# An antibody Fv against a Clostridium rhodanese-related sulfurtransferase

The surface that this antibody Fv covers on its target, a rhodanese-related sulfurtransferase from Clostridium, consists mostly of loops. Charged and amide side chains dominate it, interspersed with glycines and a few hydrophobic residues. All complexes described here are computational models, and the binding outcomes are predictions drawn from them rather than measurements.

Target sequence: MLNIDILQDLYKKNKKCGLGTGIQIVTAEDGSWNVFIDLFNTDYEGKIFDPVDIHKSSNNWVRCFKENQIFKGFGGTENLEDILEIFNKWLNNREAQISKLAQQY

Starting Fv: VH: QVQLVQSGAEVKKPGSSVKVSCKASGGTFSNIVIHWVRQAPGQGLEWIGRIQVSNGYTRYNQKFKGRATITADKSTSTAYMELSSLRSEDTAVYYCARAGKKRGKVSIYWGQGTLVTVSS VL: QIQLTQSPSSLSASVGDRVTITCSASSSVDSIYWYQQKPGKAPKAWIYYASNLQSGVPSRFSGSGSGTDYTLTISSLQPEDFATYYCQQVVVLKATFGGGTKVEIK

Predicted starting complex, target first:
Amino acid sequence: MLNIDILQDLYKKNKKCGLGTGIQIVTAEDGSWNVFIDLFNTDYEGKIFDPVDIHKSSNNWVRCFKENQIFKGFGGTENLEDILEIFNKWLNNREAQISKLAQQY
Amino acid sequence: QVQLVQSGAEVKKPGSSVKVSCKASGGTFSNIVIHWVRQAPGQGLEWIGRIQVSNGYTRYNQKFKGRATITADKSTSTAYMELSSLRSEDTAVYYCARAGKKRGKVSIYWGQGTLVTVSS
Amino acid sequence: QIQLTQSPSSLSASVGDRVTITCSASSSVDSIYWYQQKPGKAPKAWIYYASNLQSGVPSRFSGSGSGTDYTLTISSLQPEDFATYYCQQVVVLKATFGGGTKVEIK
């Protein structure tokens, strides 16, 4: 299953009553990826996210945390898929596999 | 302008059921989440469950699983909470509440409460 | 399952006093909400996301905290502030309230 399919499913299930400010995937001027997923009124709004901070190089890093019911993912130019994978593993209760991703870097 | 108006007080016998209604006015009913919360006399607030009105998805406090049923009717803009197998400890004021978020600001509106008294 | 412990369960203070009540979670939570409830009335939303005041809440109220420890502070207690204050958090599939703190004016 593609990581983007999981985002689409989250949106379809919650688009009318949840997701507050929605799902935003944007680029910043420094070349980083910024991912914001507002989990308000979803099943995940209170689910704890253990922060992830992995830095390999200036173009290869991720930083993810959850604050005020919003998932916030940041990454280097190569790391959009990594951010989405971290979110999806957390969403599906596979947090141990996030630690495995950190070891591969 | 957003209002939640609940059905009136009820007196019930042990073993029976009660169904409390919560009618929404002002704003869009189909795009909200309705929570149910109760408060026994002199006690704190206890969450019963919620419904996402748009899709009918419910979640329940495990304490009430099997006894509480939360539903919504879009055509009447009304949510319902039914509690079965009533006992004296179910005597409480039952509240509905709606939660929304706009421009990052959370808003929570409460109904006036419905007293349910369970006595022989 | 996360438990919220409010402290104190009740307090009595004079007009003008600084009042602090606490909400401690058994494990880290994303954030908490505060409600004010006066006798015979429904609760009112008071503070969201630990520190943001709802519309119409006087500026003498403030909230702070993160992780497991949260506070609500009234900088100068007024007679209309007597009420019970509840904290709340949402865990996956379940909301949980603290036991409440009753604030009384001497």

Numbering is sequential along each chain. Initially, the heavy chain covers target K13 to C17 and D38 to D43, while the light chain lies mainly against target E45 to K47 and K66 to Q69. Each mutant is built on, and compared with, the best design so far, called the baseline.

## CDR-H1 and CDR-L3

In the heavy-chain V33->E / light-chain V90->R mutant, predicted binding is weaker than in the starting baseline. Heavy-chain V33 rests against target C17 and N41, and light-chain V90 against target E45 and G46. The mutant cannot be placed reliably. Burying new charges may be costly, but neither substitution can be blamed individually.

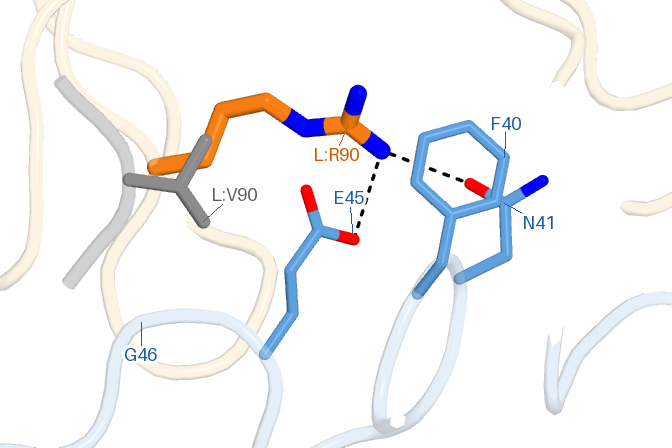
Light-chain V90->R near target F40, N41, E45 and G46, with the old side chain gray, the new one orange and target residues blue. In every panel, a dashed line is a polar contact in that particular model; the description keeps to bonds found in a majority of the models.

With heavy-chain I32->V, predicted binding stays about level, and the baseline is kept. This CDR-H1 isoleucine only grazes target C17, and valine likewise grazes target K16, so shortening the side chain probably sacrifices little.

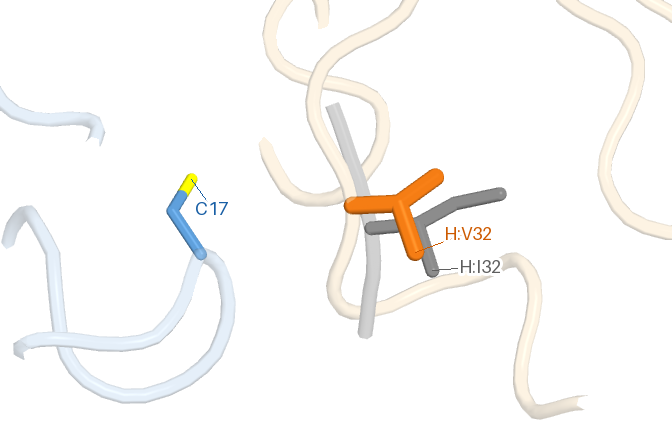
Heavy-chain I32->V beside target C17.

The light-chain V91->Y mutant shows enhanced binding in the model. Valine at this CDR-L3 position scarcely reaches target G46, whereas tyrosine lies against both G46 and K47. Glycine leaves its backbone accessible to a flat ring, and lysine offers a long aliphatic stem. This packing plausibly outweighs losses elsewhere, including the salt bridge from heavy-chain R50 to target E45. Light-chain Y91 joins the baseline.

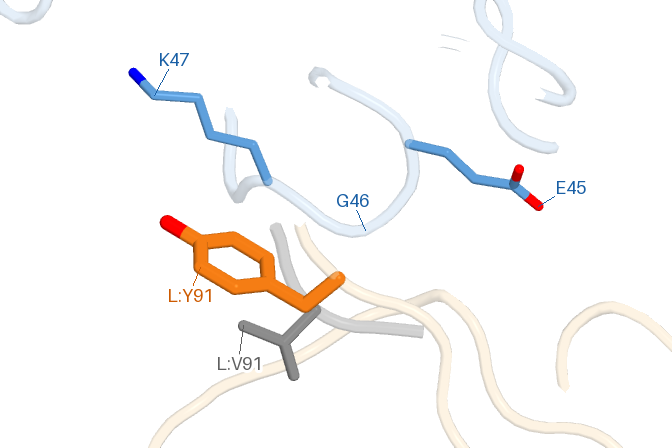
Light-chain V91->Y with target E45, G46 and K47.

## CDR-H3 and the light-chain loops

With heavy-chain K101->I / light-chain N52->S included, the binder is expected to underperform the baseline. In CDR-H3, K101 forms a salt bridge with target D38 and leans on target F40, while N52 in CDR-L2 has no stable partner. Isoleucine cannot replace the charge pairing, which is the likelier cause, although the substitutions are not separated and the mutant's geometry is uncertain.

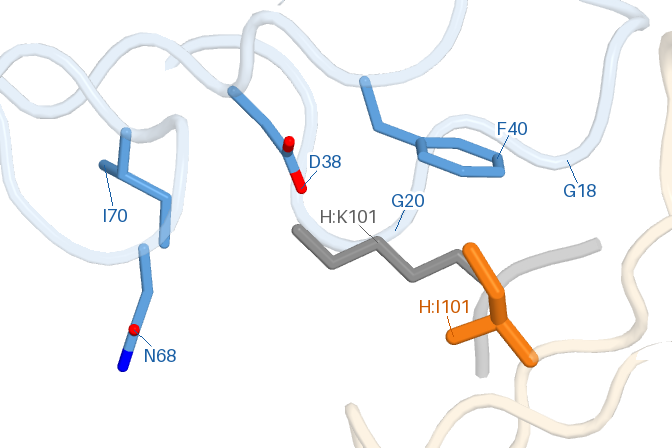
Heavy-chain K101->I, overlaid on the baseline pose, near target D38 and F40.

Light-chain D30->Y / S31->T makes the binder far inferior to the baseline in predicted binding. Within CDR-L1, S31 makes no persistent contact, but D30 pairs with target K66, hydrogen-bonds to target Q69 and touches target G46 and I48. No dependable pose emerges. Exchanging that well-connected carboxylate for a bulky neutral ring may account for the loss.

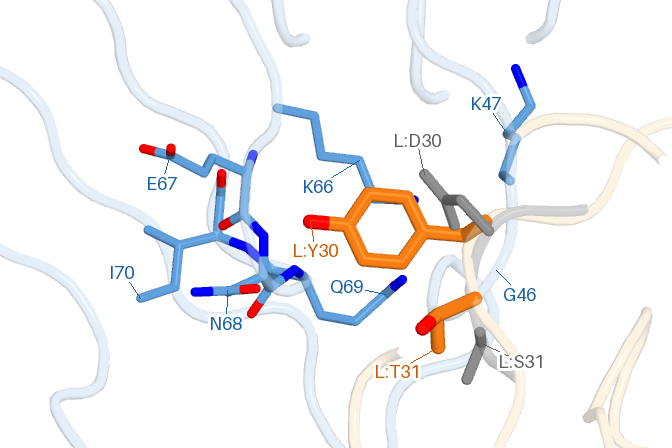
Light-chain D30->Y / S31->T, overlaid on the baseline pose, with target G46, K47 and K66 to I70.

Once light-chain S31->N / V90->Q is in the sequence, computed affinity is higher. The asparagine amide reaches farther than the serine hydroxyl, hydrogen-bonding to target E45 and fitting against E45, G46 and Q69. Light-chain Q90, like valine in the baseline, only brushes target E45 and G46. Nearby, light-chain V29 now meets target G46, and light-chain D30 forms a backbone-to-backbone hydrogen bond with it, suggesting a better-seated CDR-L1. Both substitutions are carried forward.

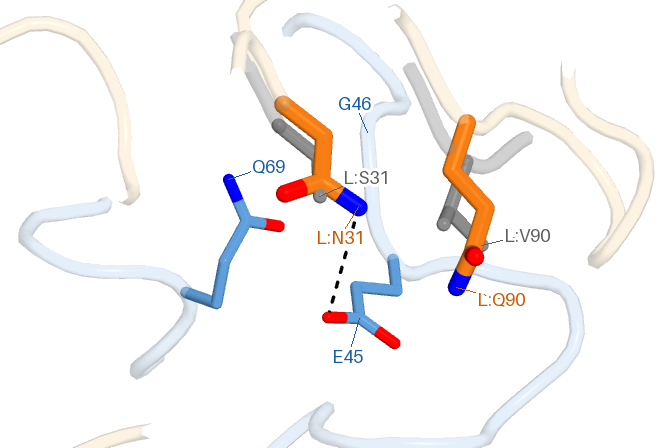
Light-chain S31->N / V90->Q with target E45, G46 and Q69.

In the light-chain V92->G mutant, modelled binding is about as strong as in the baseline. Valine's packing against target D43 gives way to glancing contact with D43 and E45, and light-chain Y33 replaces light-chain Y49 as a hydrogen-bond partner of target E45. The changes appear to balance, and the baseline keeps valine.

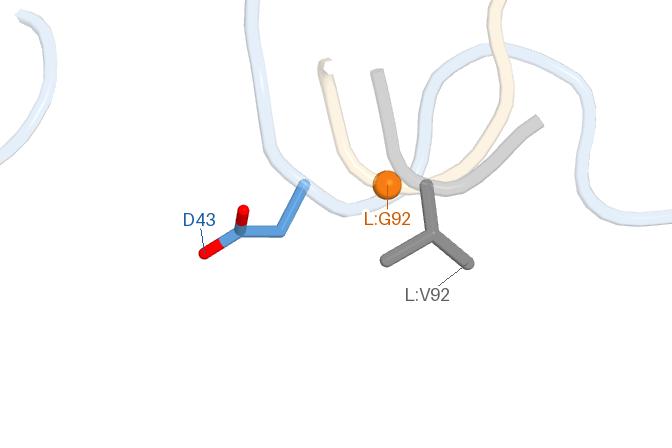
Light-chain V92->G beside target D43.

With heavy-chain I32->V / light-chain Q90->V, predicted binding goes down. Neither position has more than marginal target contact before or after, yet light-chain V29 loses its packing against target G46, and light-chain D30 its backbone bond there. Because the heavy-chain substitution is neutral in the starting design, the glutamine is the likelier loss, perhaps as an indirect support for CDR-L1.

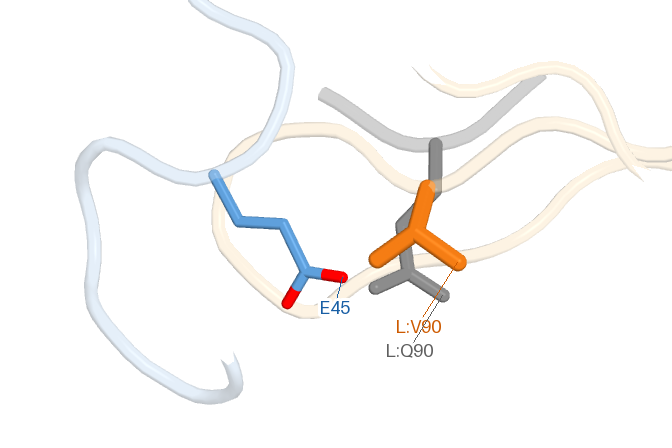
Light-chain Q90->V beside target E45.

The light-chain N31->G / Y49->H mutant shows greatly diminished binding in the model. Both original residues hydrogen-bond to target E45, and neither replacement does. Glycine merely skims target Q69, while the shorter histidine in CDR-L2 keeps target Q69 but loses N68. Depriving a carboxylate of its donors probably contributes, as may the loss of heavy-chain hydrogen bonds to target N41.

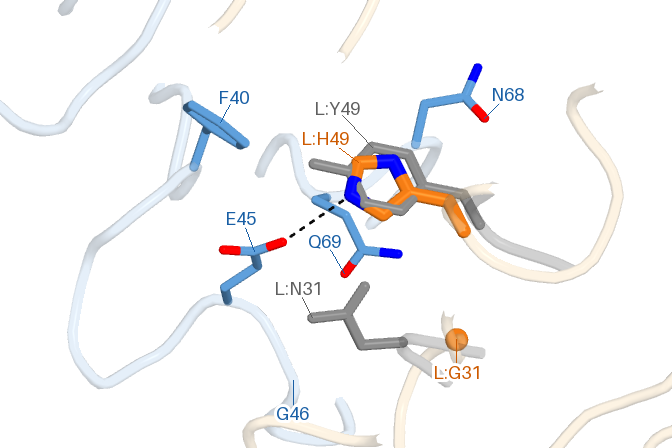
Light-chain N31->G / Y49->H with target F40, E45, G46, N68 and Q69.

## CDR-H2

As long as heavy-chain S54->W / N55->W is present, the binder is predicted to fall far short of the baseline. The serine lightly touches target C17, and the asparagine has no lasting contact. The mutant has no trustworthy pose, and lost contacts do not explain the result. Two indole rings may simply crowd or distort the loop.

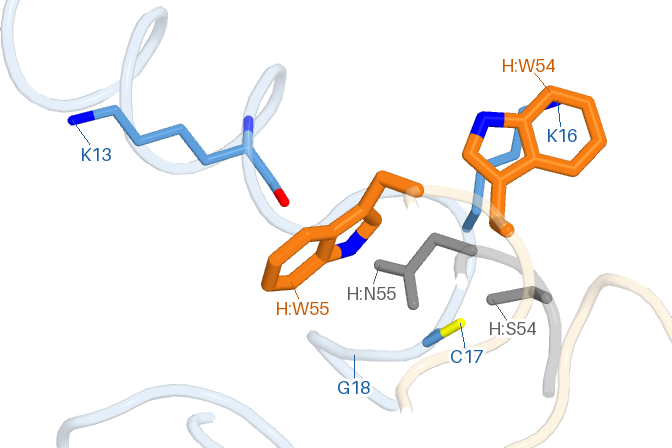
Heavy-chain S54->W / N55->W with target K13, K16, C17 and G18.

In terms of computed binding, heavy-chain R50->S / Q52->N is inferior to the baseline. Arginine and glutamine both hydrogen-bond to target N41, whereas serine makes no stable contact and asparagine hardly reaches it. The replacements remain polar but appear too short to span the gap.

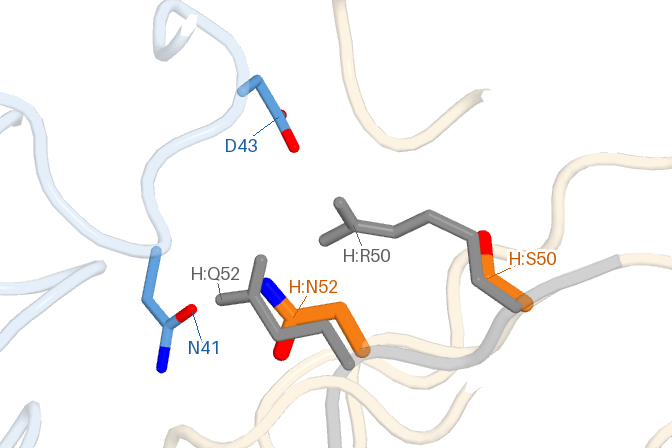
Heavy-chain R50->S / Q52->N near target N41 and D43, with the baseline binder overlaid on the mutant pose.

## CDR-L1, CDR-L3 and CDR-H1

Once light-chain N31->Y is introduced, predicted affinity is much lower. Asparagine fits among target E45, G46 and Q69 and hydrogen-bonds to E45. A tyrosine ring is probably too large for that space, although the mutant's placement is too uncertain to confirm this.

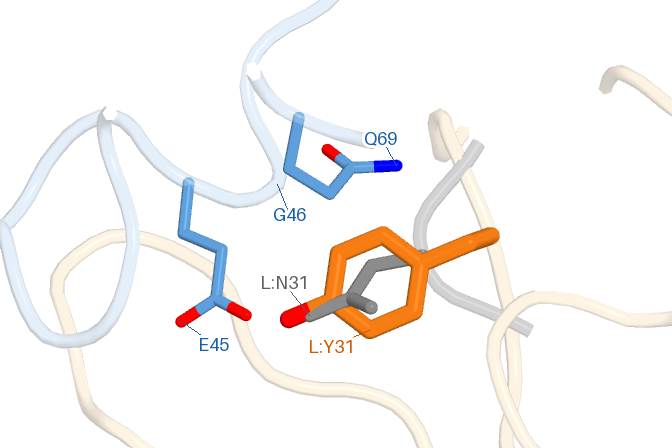
Light-chain N31->Y with target E45, G46 and Q69.

In the light-chain N31->S mutant, modelled binding is weaker than in the baseline. Serine gives up the hydrogen bond to target E45 and retains only faint contact with target Q69. Heavy-chain R50 and Q52 also release target N41. A new bond from light-chain Y33 to target E45 apparently does not compensate.

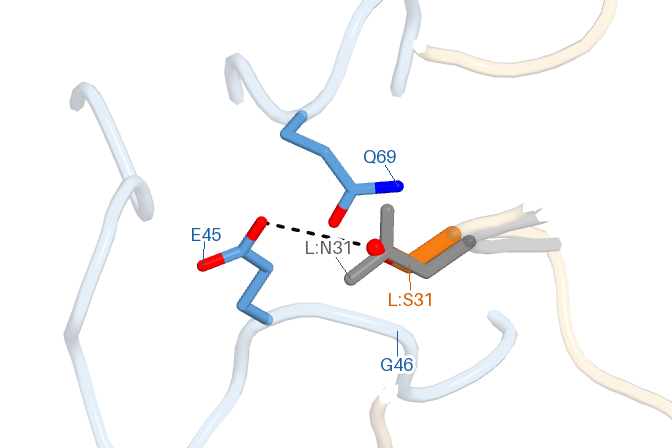
Light-chain N31->S with target E45, G46 and Q69.

With heavy-chain N31->H / light-chain Q90->Y, predicted binding drops sharply. The CDR-H1 position remains peripheral with either residue. Tyrosine presses more closely on target E45 than glutamine does, but E45 loses its packing with light-chain N31 and its hydrogen bond from light-chain Y49. The backbone bond between light-chain D30 and target G46 also disappears. The ring may displace its neighbours, though its effect is not isolated.

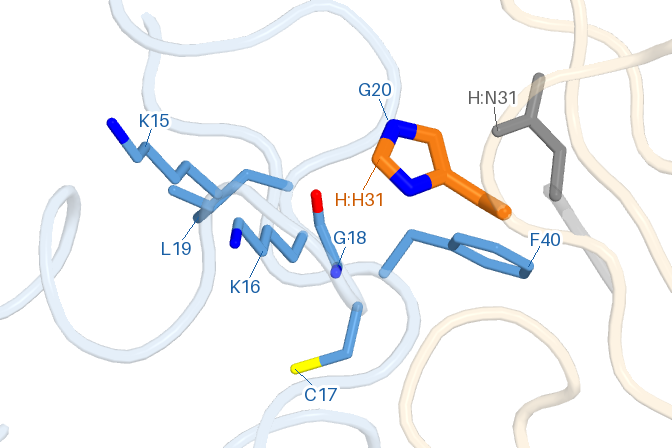
Heavy-chain N31->H with target K15 to G20 and F40.

The light-chain N31->S / V92->G mutant has enhanced predicted binding. Here serine both hydrogen-bonds to and rests against target E45, while glycine relinquishes most of the contact with target D43. Light-chain Y33 takes over from Y49 in bonding to target E45, and the light-chain D30 backbone gains a bond to target Q69. Alone, the serine is unfavorable and the glycine neutral, so the benefit belongs to the pair. A more flexible CDR-L3 may let the shorter side chain approach its partner. This mutant becomes the baseline.

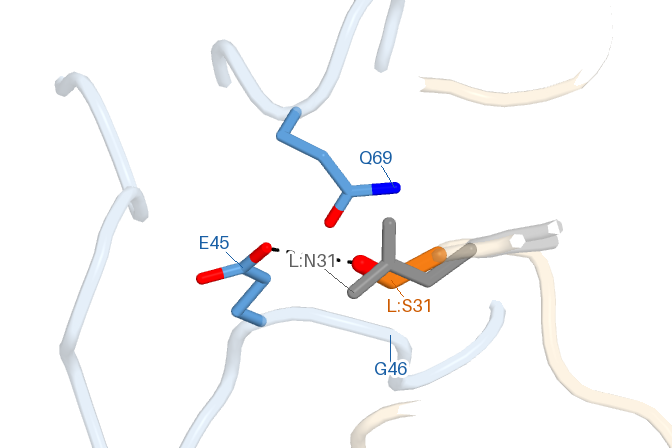
Light-chain N31->S in the double mutant, with target E45, G46 and Q69.

With light-chain S31->R included, the binder is expected to trail the baseline by a wide margin. Arginine could in principle pair with target E45, the serine's hydrogen-bond partner, but no reliable pose is obtained. As with tyrosine here, bulk seems to be the obstacle, even with a complementary charge.

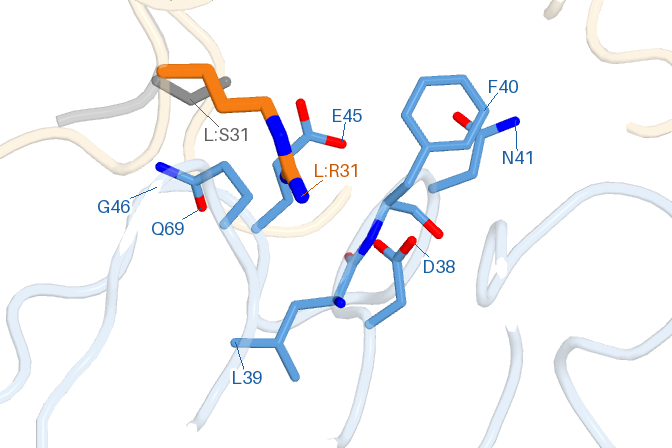
Light-chain S31->R, overlaid on the baseline pose, with target D38 to N41, E45, G46 and Q69.

## The interface as a whole

The best design carries light-chain V90->Q / V91->Y / V92->G, with light-chain position 31 back at its original serine and the heavy chain unchanged. It is predicted to bind far better than the start, and its interface is modelled with moderate confidence.

Final Fv: VH: QVQLVQSGAEVKKPGSSVKVSCKASGGTFSNIVIHWVRQAPGQGLEWIGRIQVSNGYTRYNQKFKGRATITADKSTSTAYMELSSLRSEDTAVYYCARAGKKRGKVSIYWGQGTLVTVSS VL: QIQLTQSPSSLSASVGDRVTITCSASSSVDSIYWYQQKPGKAPKAWIYYASNLQSGVPSRFSGSGSGTDYTLTISSLQPEDFATYYCQQQYGLKATFGGGTKVEIK

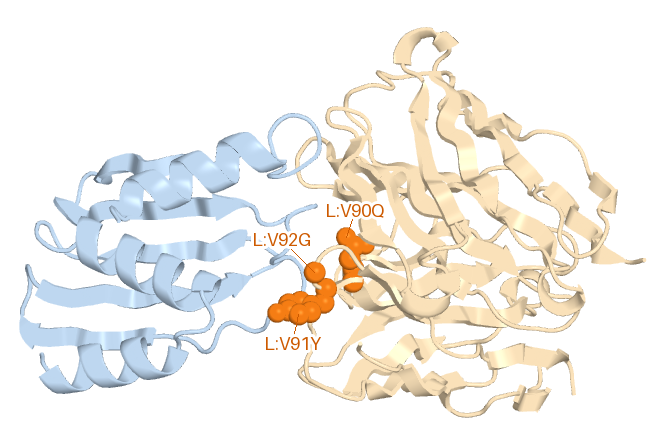
The final complex, with the target pale blue, the binder pale orange and side chains that differ from the start as orange spheres.

The predictions favor a light chain fitted closely to target E45 to I48. This means an aromatic ring at light-chain 91 over target G46 and K47, and an aspartate at light-chain 30 to engage target K66, Q69 and the G46 backbone. Target E45 is best served by neutral hydrogen-bond donors, namely a nearby tyrosine and a small polar residue at light-chain 31. Asparagine suits that position when light-chain 92 is valine, but serine combined with glycine at 92 does better. Glutamine is favored at light-chain 90 despite little direct contact.

On the heavy chain, the models favor keeping long polar or basic side chains: R50 at target N41, Q52 at C17, R59 at D43, and K101 at D38. Heavy-chain K101 and V106 also cover target F40. The clearest thing to avoid is bulk at light-chain 31. With less certainty, since the evidence comes from paired substitutions, the predictions also disfavor removing the charges of light-chain D30 or heavy-chain K101, shortening light-chain Y49, adding charges at heavy-chain 33 and light-chain 90, and placing large rings at light-chain 90 or heavy-chain 54 and 55.